# Minibinder substitutions against a BLUF domain-containing protein

The target is a BLUF domain-containing protein from *Rubellimicrobium rubrum*.

Target sequence: MDWLAGAMTWSGDTNPPGRGALVSDLLSLSLACVGEPRQMPLCRLVYASLRGPRSPSDLVKILETSEARNAVEAITGALVLTPDHYLQLLEGERRVVDACYQRICRDPRHSYVGLILFELIDERLFPDWSMSAVDLSEGDGMAPYTEGKEFRPEELPRAVIEQLFRDVAARLRRR

Starting binder sequence: MSPMTEKERETLLRYIQRYEDRGILSSEQAEKMRRAIRRSDGDEDDAEFMSALDILYGIAQFQ

Structure prediction before any mutation:
């Protein structure tokens, strides 16, 4: 709560790009450096959404529409493909992750978006990847996490979700 | 599903390359996806093709 209320509240900020004053002003440079010494509020958010058939034409339209906002290195994480759901983890500064998640939730093209986990973190689980995809949809890929049941992401215990993503991160580190 | 046009195929391949260049897709994964897109006639029963579309769609939610 306090990190949300006490952090860089954008209410009242009207033109962030106009901070050119930071370039030539020692006070402005100090302000840019002093904000939160290394204590930028990082968070982790996990959500699930249903997979569905996608036509190439619909996907092309979605891709071309979303190109206007390029992915920035500010968000890291992983996309996990399961038999019936996307399962995604996002890490980054709280404001950036929150804005990304709200955009996902408002997009009518997403089916049944459900928040699984949100937490403040000290360190990223995926510090070296902007976003990597892992396909667990084939064979027994999800079996360690489902105990032989149908995958229902909203019913998985928090510890299982955490272990799944730790396993994904370990896999990506081995390459 | 309508058959994939060659313009659509080229666009999908372009985004796969872009996501690989940005580190979003590993080279191994990107190559697997490119093979699926290049070989496909747009068949909904082609699991590798549909998986490639799903991965691209999931990534697009961040962009």
């Amino acid at each position: 709560m306090d990190w949300l209320a006490g952090a860089m509240t954008w209410s009242g900020d009207t033109n962030p790009p106009g901070r050119g004053a930071l370039v030539s002003d020692l006070l402005s440079l100090s302000l840019a450096c002093v904000g939160e010494p290394r204590q930028m509020p990082l968070c982790r958010l996990v959500y699930a959404s249903l997979r569905g058939p996608r036509s190439p034409s619909d996907l092309v339209k979605i891709l071309e529409t979303s190109e206007a906002r390029n992915a920035v290195e500010a968000i890291t994480g992983a996309l996990v493909l399961t038999p019936d759901h996307y399962l995604q983890l996002l890490e980054g500064e709280r404001r950036v992750v929150d804005a990304c998640y709200q955009r996902i939730c408002r997009d009518p093209r997403h089916s049944y978006v459900g928040l699984i986990l949100f937490e403040l973190i000290d360190e990223r689980l995926f510090p070296d990847w902007s976003m990597s995809a892992v396909d667990l949809s084939e064979g027994d890929g999800m079996a360690p996490y489902t105990e032989g049941k149908e995958f229902r992401p909203e019913e998985l215990p928090r510890a299982v979700i955490e272990q799944l993503f730790r396993d994904v991160a370990a896999r990506l580190r081995r390459r | 599903m309508s058959p994939m046009t060659e313009k659509e195929r080229e666009t999908l391949l372009r985004y796969i390359q872009r996501y690989e260049d940005r580190g979003i897709l590993s080279s191994e994964q990107a190559e697997k996806m490119r093979r699926a897109i290049r070989r496909s006639d747009g068949d909904e029963d082609d699991a590798e093709f549909m998986s490639a579309l799903d991965i691209l769609y999931g990534i697009a939610q961040f962009q």

All structures and effects on binding described here come from computed models of the interface, not from measurements.

## Helix 3 and the surrounding contacts

The binder mutant Ile24Thr/Leu53Ile/Asp54Thr/Leu56Trp is predicted to weaken binding greatly relative to the starting design, the initial baseline. In that design, binder Asp54 forms a salt bridge with target Arg51 and a hydrogen bond with target Tyr86, while binder Leu53 and Leu56 rest on target Leu59. Lost charge or crowding by tryptophan could be responsible, but the mutant cannot be placed reliably.

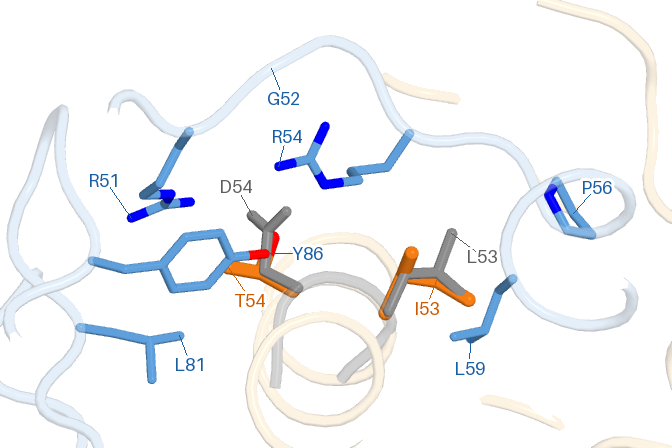
Asp54Thr and Leu53Ile near target Arg51, Leu59 and Tyr86, with old side chains gray, new ones orange and target residues blue. In every panel, a dashed line is a polar contact in that particular model; only those that persist from model to model count as bonds in the text.

Met1Ser/Glu8Phe/Tyr57Lys/Phe62Ile is predicted to weaken binding. Binder Tyr57 lies among target Arg54, Leu59, Ile62, Tyr86 and His110, whereas lysine keeps only target Ile62. A flexible, charged chain probably fills this site poorly, although contacts at the binder's N-terminus are also lost.

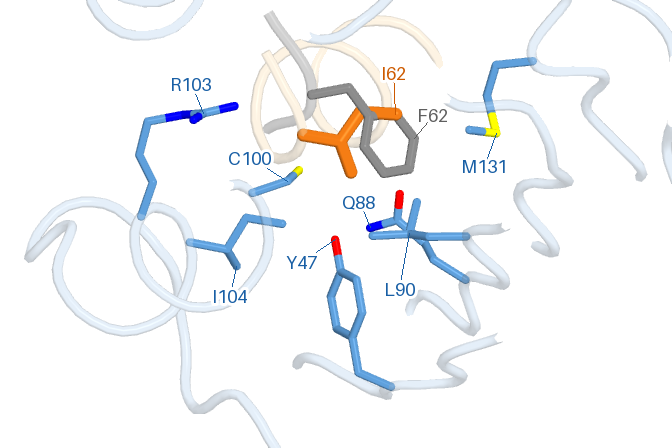
Phe62Ile with target Gln88, Leu90, Ile104 and Met131.

Weaker binding is also predicted for Ile55Arg/Tyr57Gln/Ala60Glu/Phe62Gln. Binder Glu60 gains a salt bridge to target Arg109 but approaches target Asp107, and binder position 55 exchanges contact with target Leu81 for proximity to target Arg175. These like charges and the loss of the tyrosine ring may outweigh the new polar bonds.

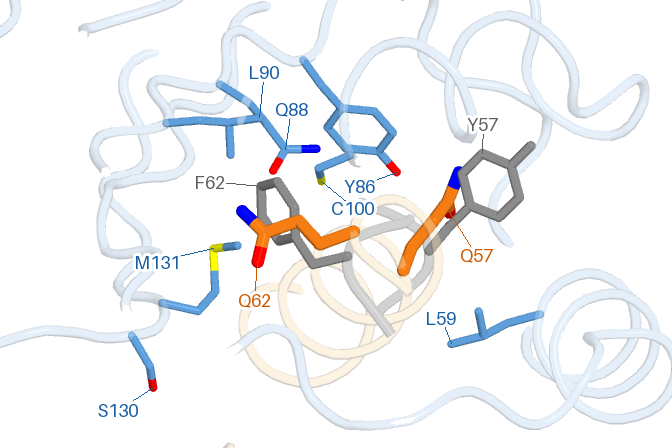
Phe62Gln and Tyr57Gln with target Leu59, Tyr86, Leu90 and Met131.

Tyr15Leu/Ser51Ile/Phe62Val weakens predicted binding. Binder Leu15 still meets target Leu63 but lacks the hydroxyl that bonded to that residue's backbone and to target Glu67. Binder Ile51 likewise loses the hydrogen bond to target Asp135. Because valine preserves the phenylalanine's contacts with target Leu90 and Met131, the polar losses are a plausible cause.

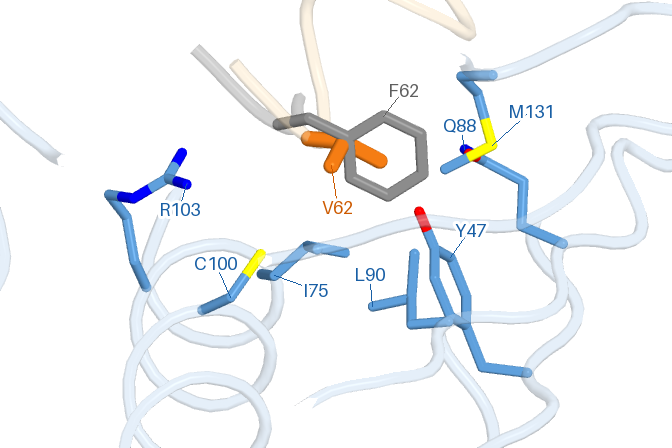
Phe62Val with target Leu90, Arg103 and Met131.

Glu8Gln/Leu12Val/Arg14Ala/Ser51Asp is predicted to leave binding about the same and is not retained. Binder Asp51 pairs with target Arg51 but sits near the target's acidic Asp135 and Glu138, while the shorter binder Val12 withdraws from target Leu59 and Val60. Gains and losses may cancel.

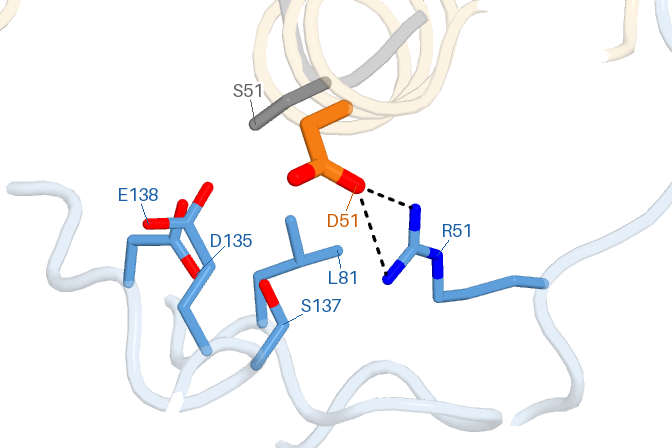
Ser51Asp with target Arg51, Asp135 and Glu138.

## Helix 1 and helix 3 side chains

Glu8Lys/Leu12Val/Tyr15Phe is predicted to weaken binding. Binder Lys8 hydrogen-bonds to target Ser57 but leaves target Pro56, valine only grazes target Val60, and phenylalanine gives up the tyrosine's hydrogen bonds. Together these changes appear to loosen the binder's helix 1 from the facing target helix.

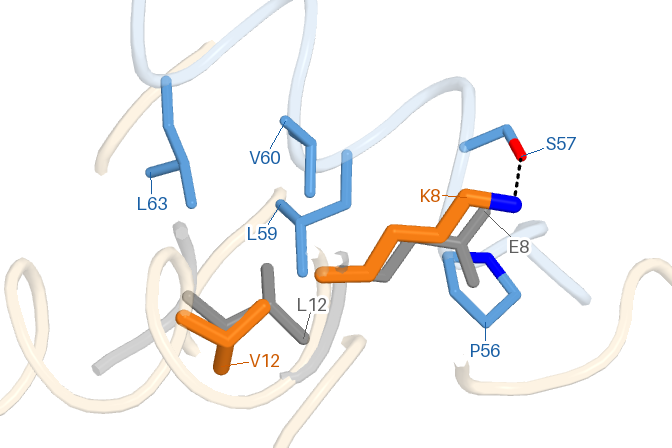
Glu8Lys and Leu12Val with target Pro56, Ser57 and Val60.

For Glu8Leu/Tyr19Ile/Phe62Leu, the prediction is again weaker binding. Both leucines keep the contacts of the residues they replace, but binder Ile19 does not reach target Leu63 as tyrosine did. Binder Ser51 and Ile55 also lose target Asp135 and Leu81, respectively, so the cost may be spread across the interface.

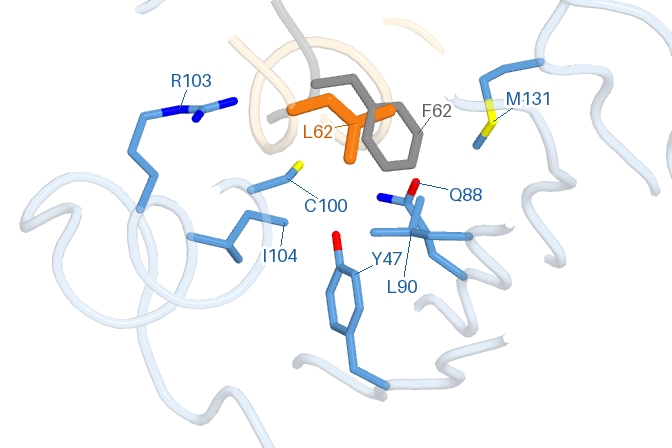
Phe62Leu with target Leu90, Cys100 and Met131.

Glu8Phe/Tyr15Phe/Asp54Thr is predicted to weaken binding sharply. It removes the hydroxyl that bonds to target Leu63 and Glu67, along with the carboxylate that engages target Arg51 and Tyr86. Losing polar anchors on separate helices may be too much, but no dependable bound structure is available to confirm this.

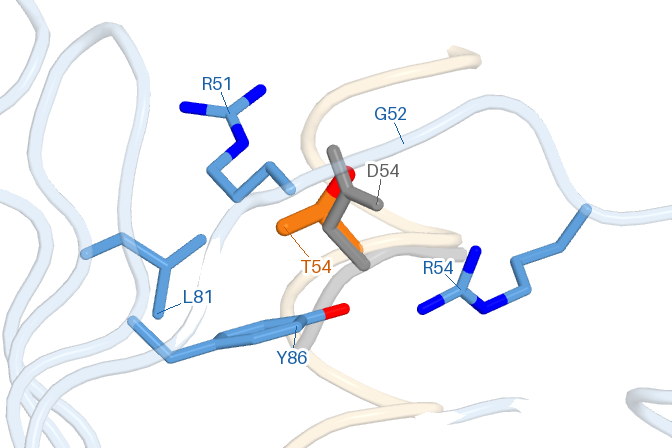
Asp54Thr with target Arg51, Leu81 and Tyr86.

A large drop in predicted binding follows Tyr15Ile/Phe49Leu. Binder Ile15 touches only target Leu63, binder Leu49 loses the ring's contact with target Pro56, and binder Tyr19 slips off target Leu63. Broad aromatic faces seem to cover this target helix better than aliphatic chains, although neither substitution is tested alone.

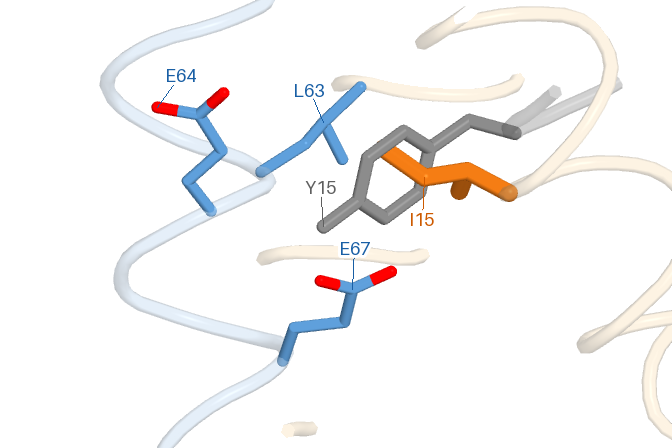
Tyr15Ile with target Leu63, Glu64 and Glu67.

## The loops and adjoining helices

Gly23Phe/Asp54Thr/Gln63Glu is predicted to weaken binding. Binder Phe23 reaches target Trp129, its loop forms backbone hydrogen bonds with target Ser130 and Met131, and binder Glu63 meets target Ala68 and Arg69. These additions apparently do not compensate for binder Thr54, which stays against target Leu81 and Tyr86 without the aspartate's polar bonds.

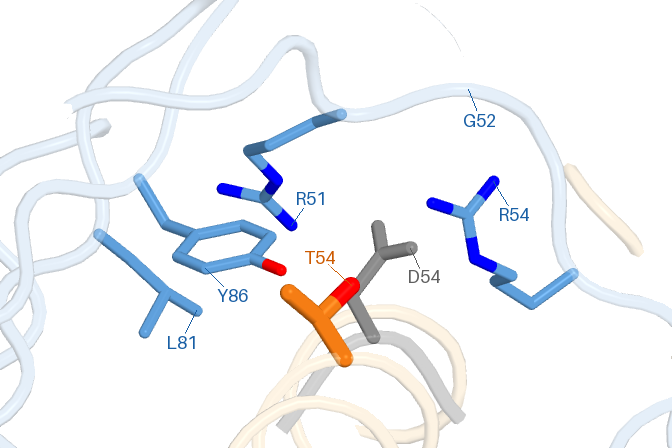
Asp54Thr beside target Arg51, Arg54, Leu81 and Tyr86.

Met4Ala/Leu12Tyr/Arg18Pro/Gln63Arg greatly weakens predicted binding, and its position on the target is uncertain. In the baseline, binder Met4 touches target Pro56, binder Leu12 fits against target Leu59 and Val60, and binder Arg18 pairs with target Glu67. Proline removes that charge and may distort helix 1, while tyrosine may be too bulky at position 12.

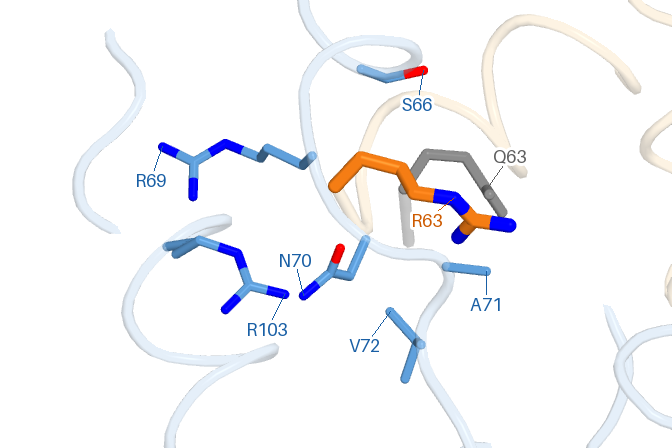
Gln63Arg with target Arg69, Asn70 and Arg103.

## The target surface around Tyr86

Glu8Lys/Asp54Glu/Tyr57Trp is predicted to weaken binding severely. Binder Asp54 and Tyr57 both adjoin target Tyr86, so enlarging them together may overfill the site. The modelled complex is too uncertain to explain the result through new contacts.

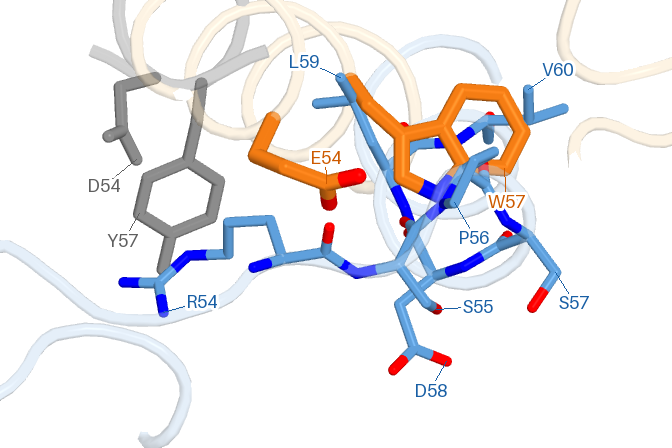
Tyr57Trp and Asp54Glu, laid onto the baseline pose, with target Arg54, Pro56 and Leu59.

Glu44Pro/Met50Gln/Gly58Met/Gln61Leu is predicted to strengthen binding and becomes the baseline. Binder Met58 reaches target Leu79 and Tyr86, apparently filling hydrophobic space that glycine left empty. Binder Gln50 meets target Pro53 and hydrogen-bonds to the backbone of target Arg54. Binder Leu61 loses a hydrogen bond to target His110 but remains against it and keeps its backbone bond to target Arg103. Binder position 44 makes no lasting contact before or after.

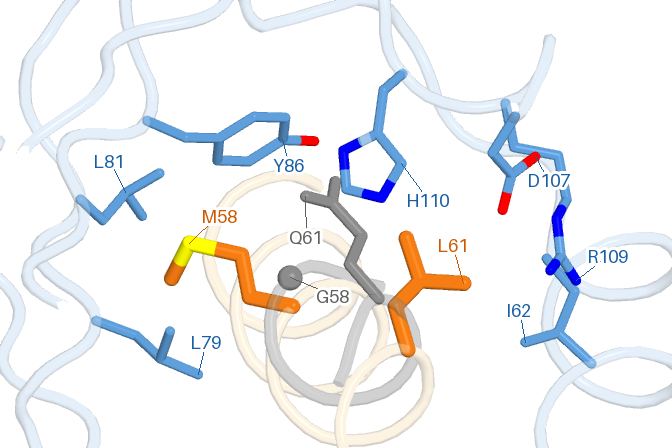
Gln61Leu and Gly58Met with target Leu79, Tyr86 and His110.

Ser51Asn/Asp54Gly/Phe62Thr further strengthens predicted binding and is carried forward. Binder Asn51 keeps the hydrogen bond that serine makes to target Arg51 in this baseline and adds target Leu81. Binder Met58 extends to target Tyr47 and His110, and binder Arg18 regains its salt bridge to target Glu67. However, glycine gives up salt bridges to target Arg51 and Arg54, and threonine retains only target Cys100 from the phenylalanine's site. The contacts explain the gain only partly; smaller neighbors may let the methionine settle more deeply.

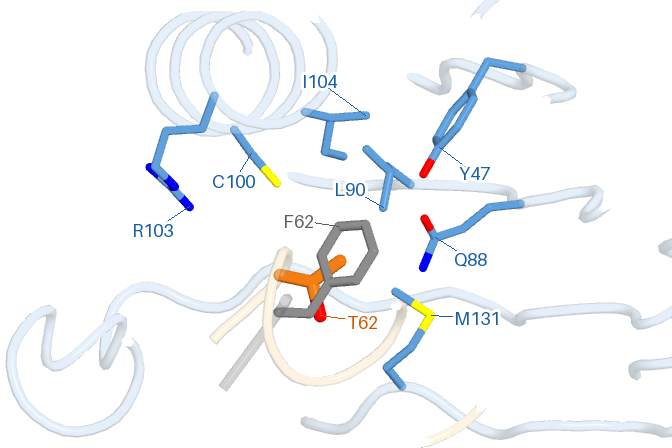
Phe62Thr with target Leu90, Cys100 and Met131.

## The target helix from Pro56 to Glu67 and nearby strands

Leu12Ile/Tyr15Phe is predicted to strengthen binding, and both substitutions join the baseline. Binder Ile12 adds target Pro56 to the existing contacts with target Leu59 and Val60. Binder Phe15 loses a hydrogen bond but keeps its ring against target Leu63 and Glu67. Tyr15Phe also occurs in earlier mutants with weaker predicted binding, so the hydroxyl seems dispensable here without its removal necessarily being the source of the gain.

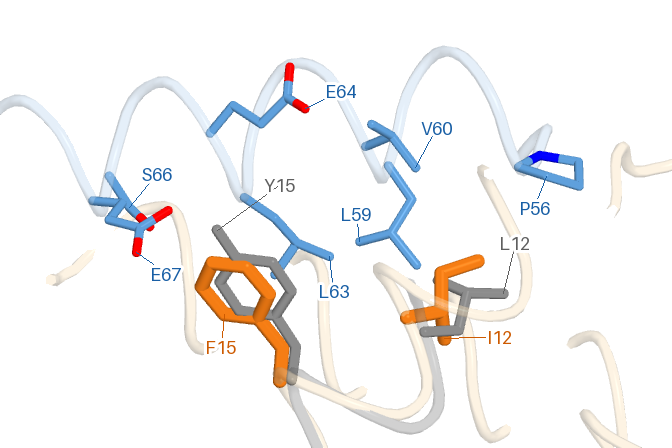
Leu12Ile and Tyr15Phe with target Pro56, Val60, Leu63 and Glu67.

With Leu53Ile/Met58Gly, predicted binding weakens. Glycine forms a backbone hydrogen bond to target Gln88 but abandons target Tyr47, Leu79, Tyr86 and His110. This supports a role for the methionine, although binder Ile53 also loses target Pro56 and may share the cost.

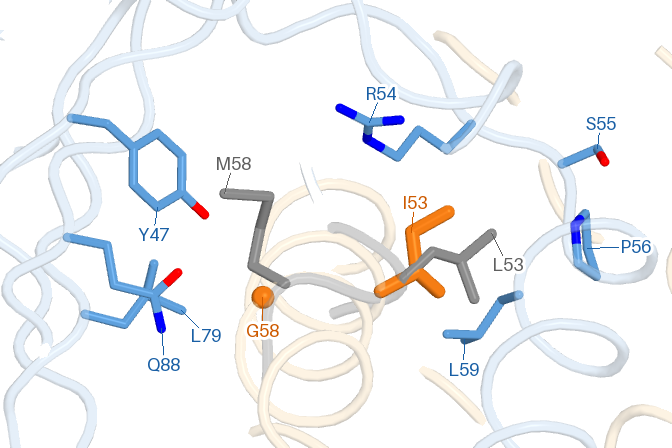
Met58Gly and Leu53Ile with target Tyr47, Pro56, Leu79 and Gln88.

Ile12Phe/Ser26Asn/Gln29Glu is predicted to weaken binding. Binder Phe12 additionally reaches target Leu63, but binder Tyr19 and Ala60 lose that residue, suggesting that the ring displaces its neighbors. Binder Glu29 also lacks the glutamine's hydrogen bond to the backbone of target Ala133, plausibly because a carboxylate cannot donate one.

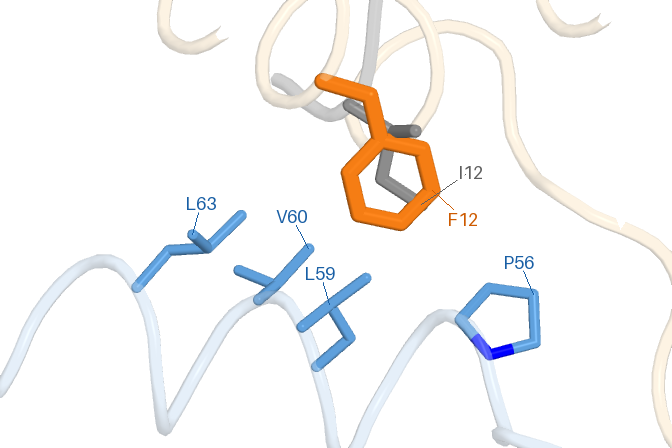
Ile12Phe with target Pro56, Leu59, Val60 and Leu63.

Ile12Val/Phe15Val/Leu25Val/Gly54Glu also gives weaker predicted binding. Binder Glu54 restores polar bonds to target Arg51 and Tyr86, but binder Val12 loses target Pro56 and Val60, and binder Val15 loses target Glu67. Binder Tyr19 and Phe49 disengage as well, so the valines are probably too short to maintain this face.

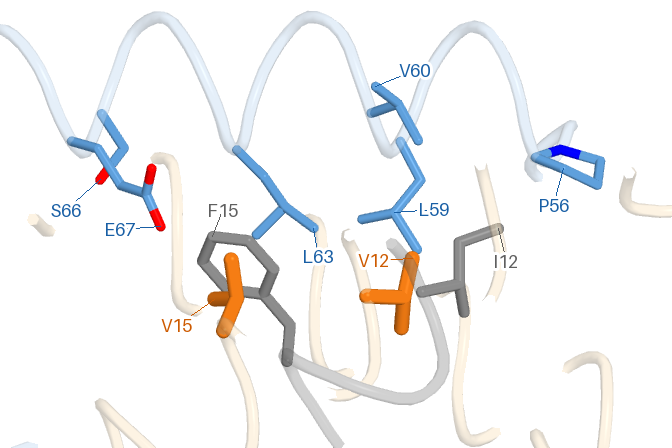
Ile12Val and Phe15Val with target Leu59, Val60, Leu63 and Glu67.

## The complete interface

The best design carries Leu12Ile/Tyr15Phe/Glu44Pro/Met50Gln/Ser51Asn/Asp54Gly/Gly58Met/Gln61Leu/Phe62Thr and is predicted to bind far more strongly than the starting design, with a confidently modelled interface.

Final binder sequence: MSPMTEKERETILRFIQRYEDRGILSSEQAEKMRRAIRRSDGDPDDAEFQNALGILYMIALTQ

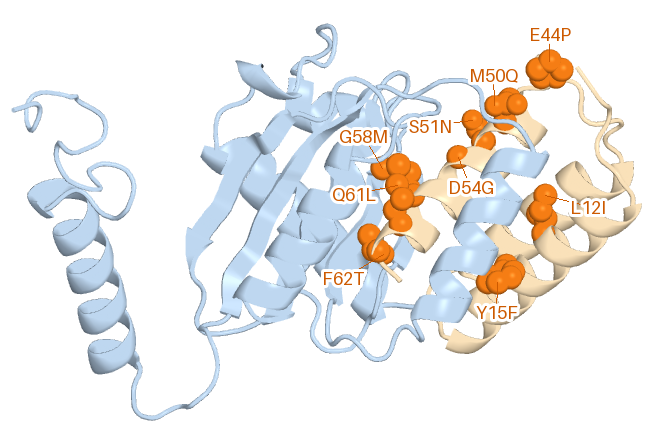
The final complex, with the target pale blue, the binder pale orange and side chains that differ from the start as orange spheres.

The predictions favor a binder that covers target Pro56, Leu59, Val60 and Leu63 with well-fitted hydrophobic side chains: isoleucine or leucine at binder position 12, leucine at 53, and aromatic rings at 15, 19 and 49. On helix 3, they favor binder Tyr57 against target Leu59 and Ile62, and a long nonpolar residue such as Met58 reaching target Tyr47, Leu79 and Tyr86. Alongside that methionine, binder Leu61 and the small Gly54 and Thr62 are accommodated. Polar binder residues line the edges, with Arg14 and Arg18 at target Glu67, Asn51 at target Arg51, and Gln29 and Gln50 bonding to the target backbone.

The predictions disfavor mutants with aliphatic residues at binder position 15, aromatic residues at 12, replacements for Tyr57, threonine or glutamate at 54, proline within helix 1, or uncompensated like charges across the interface. Because the substitutions are all made in groups, each of these preferences is an inference that may depend on the surrounding sequence.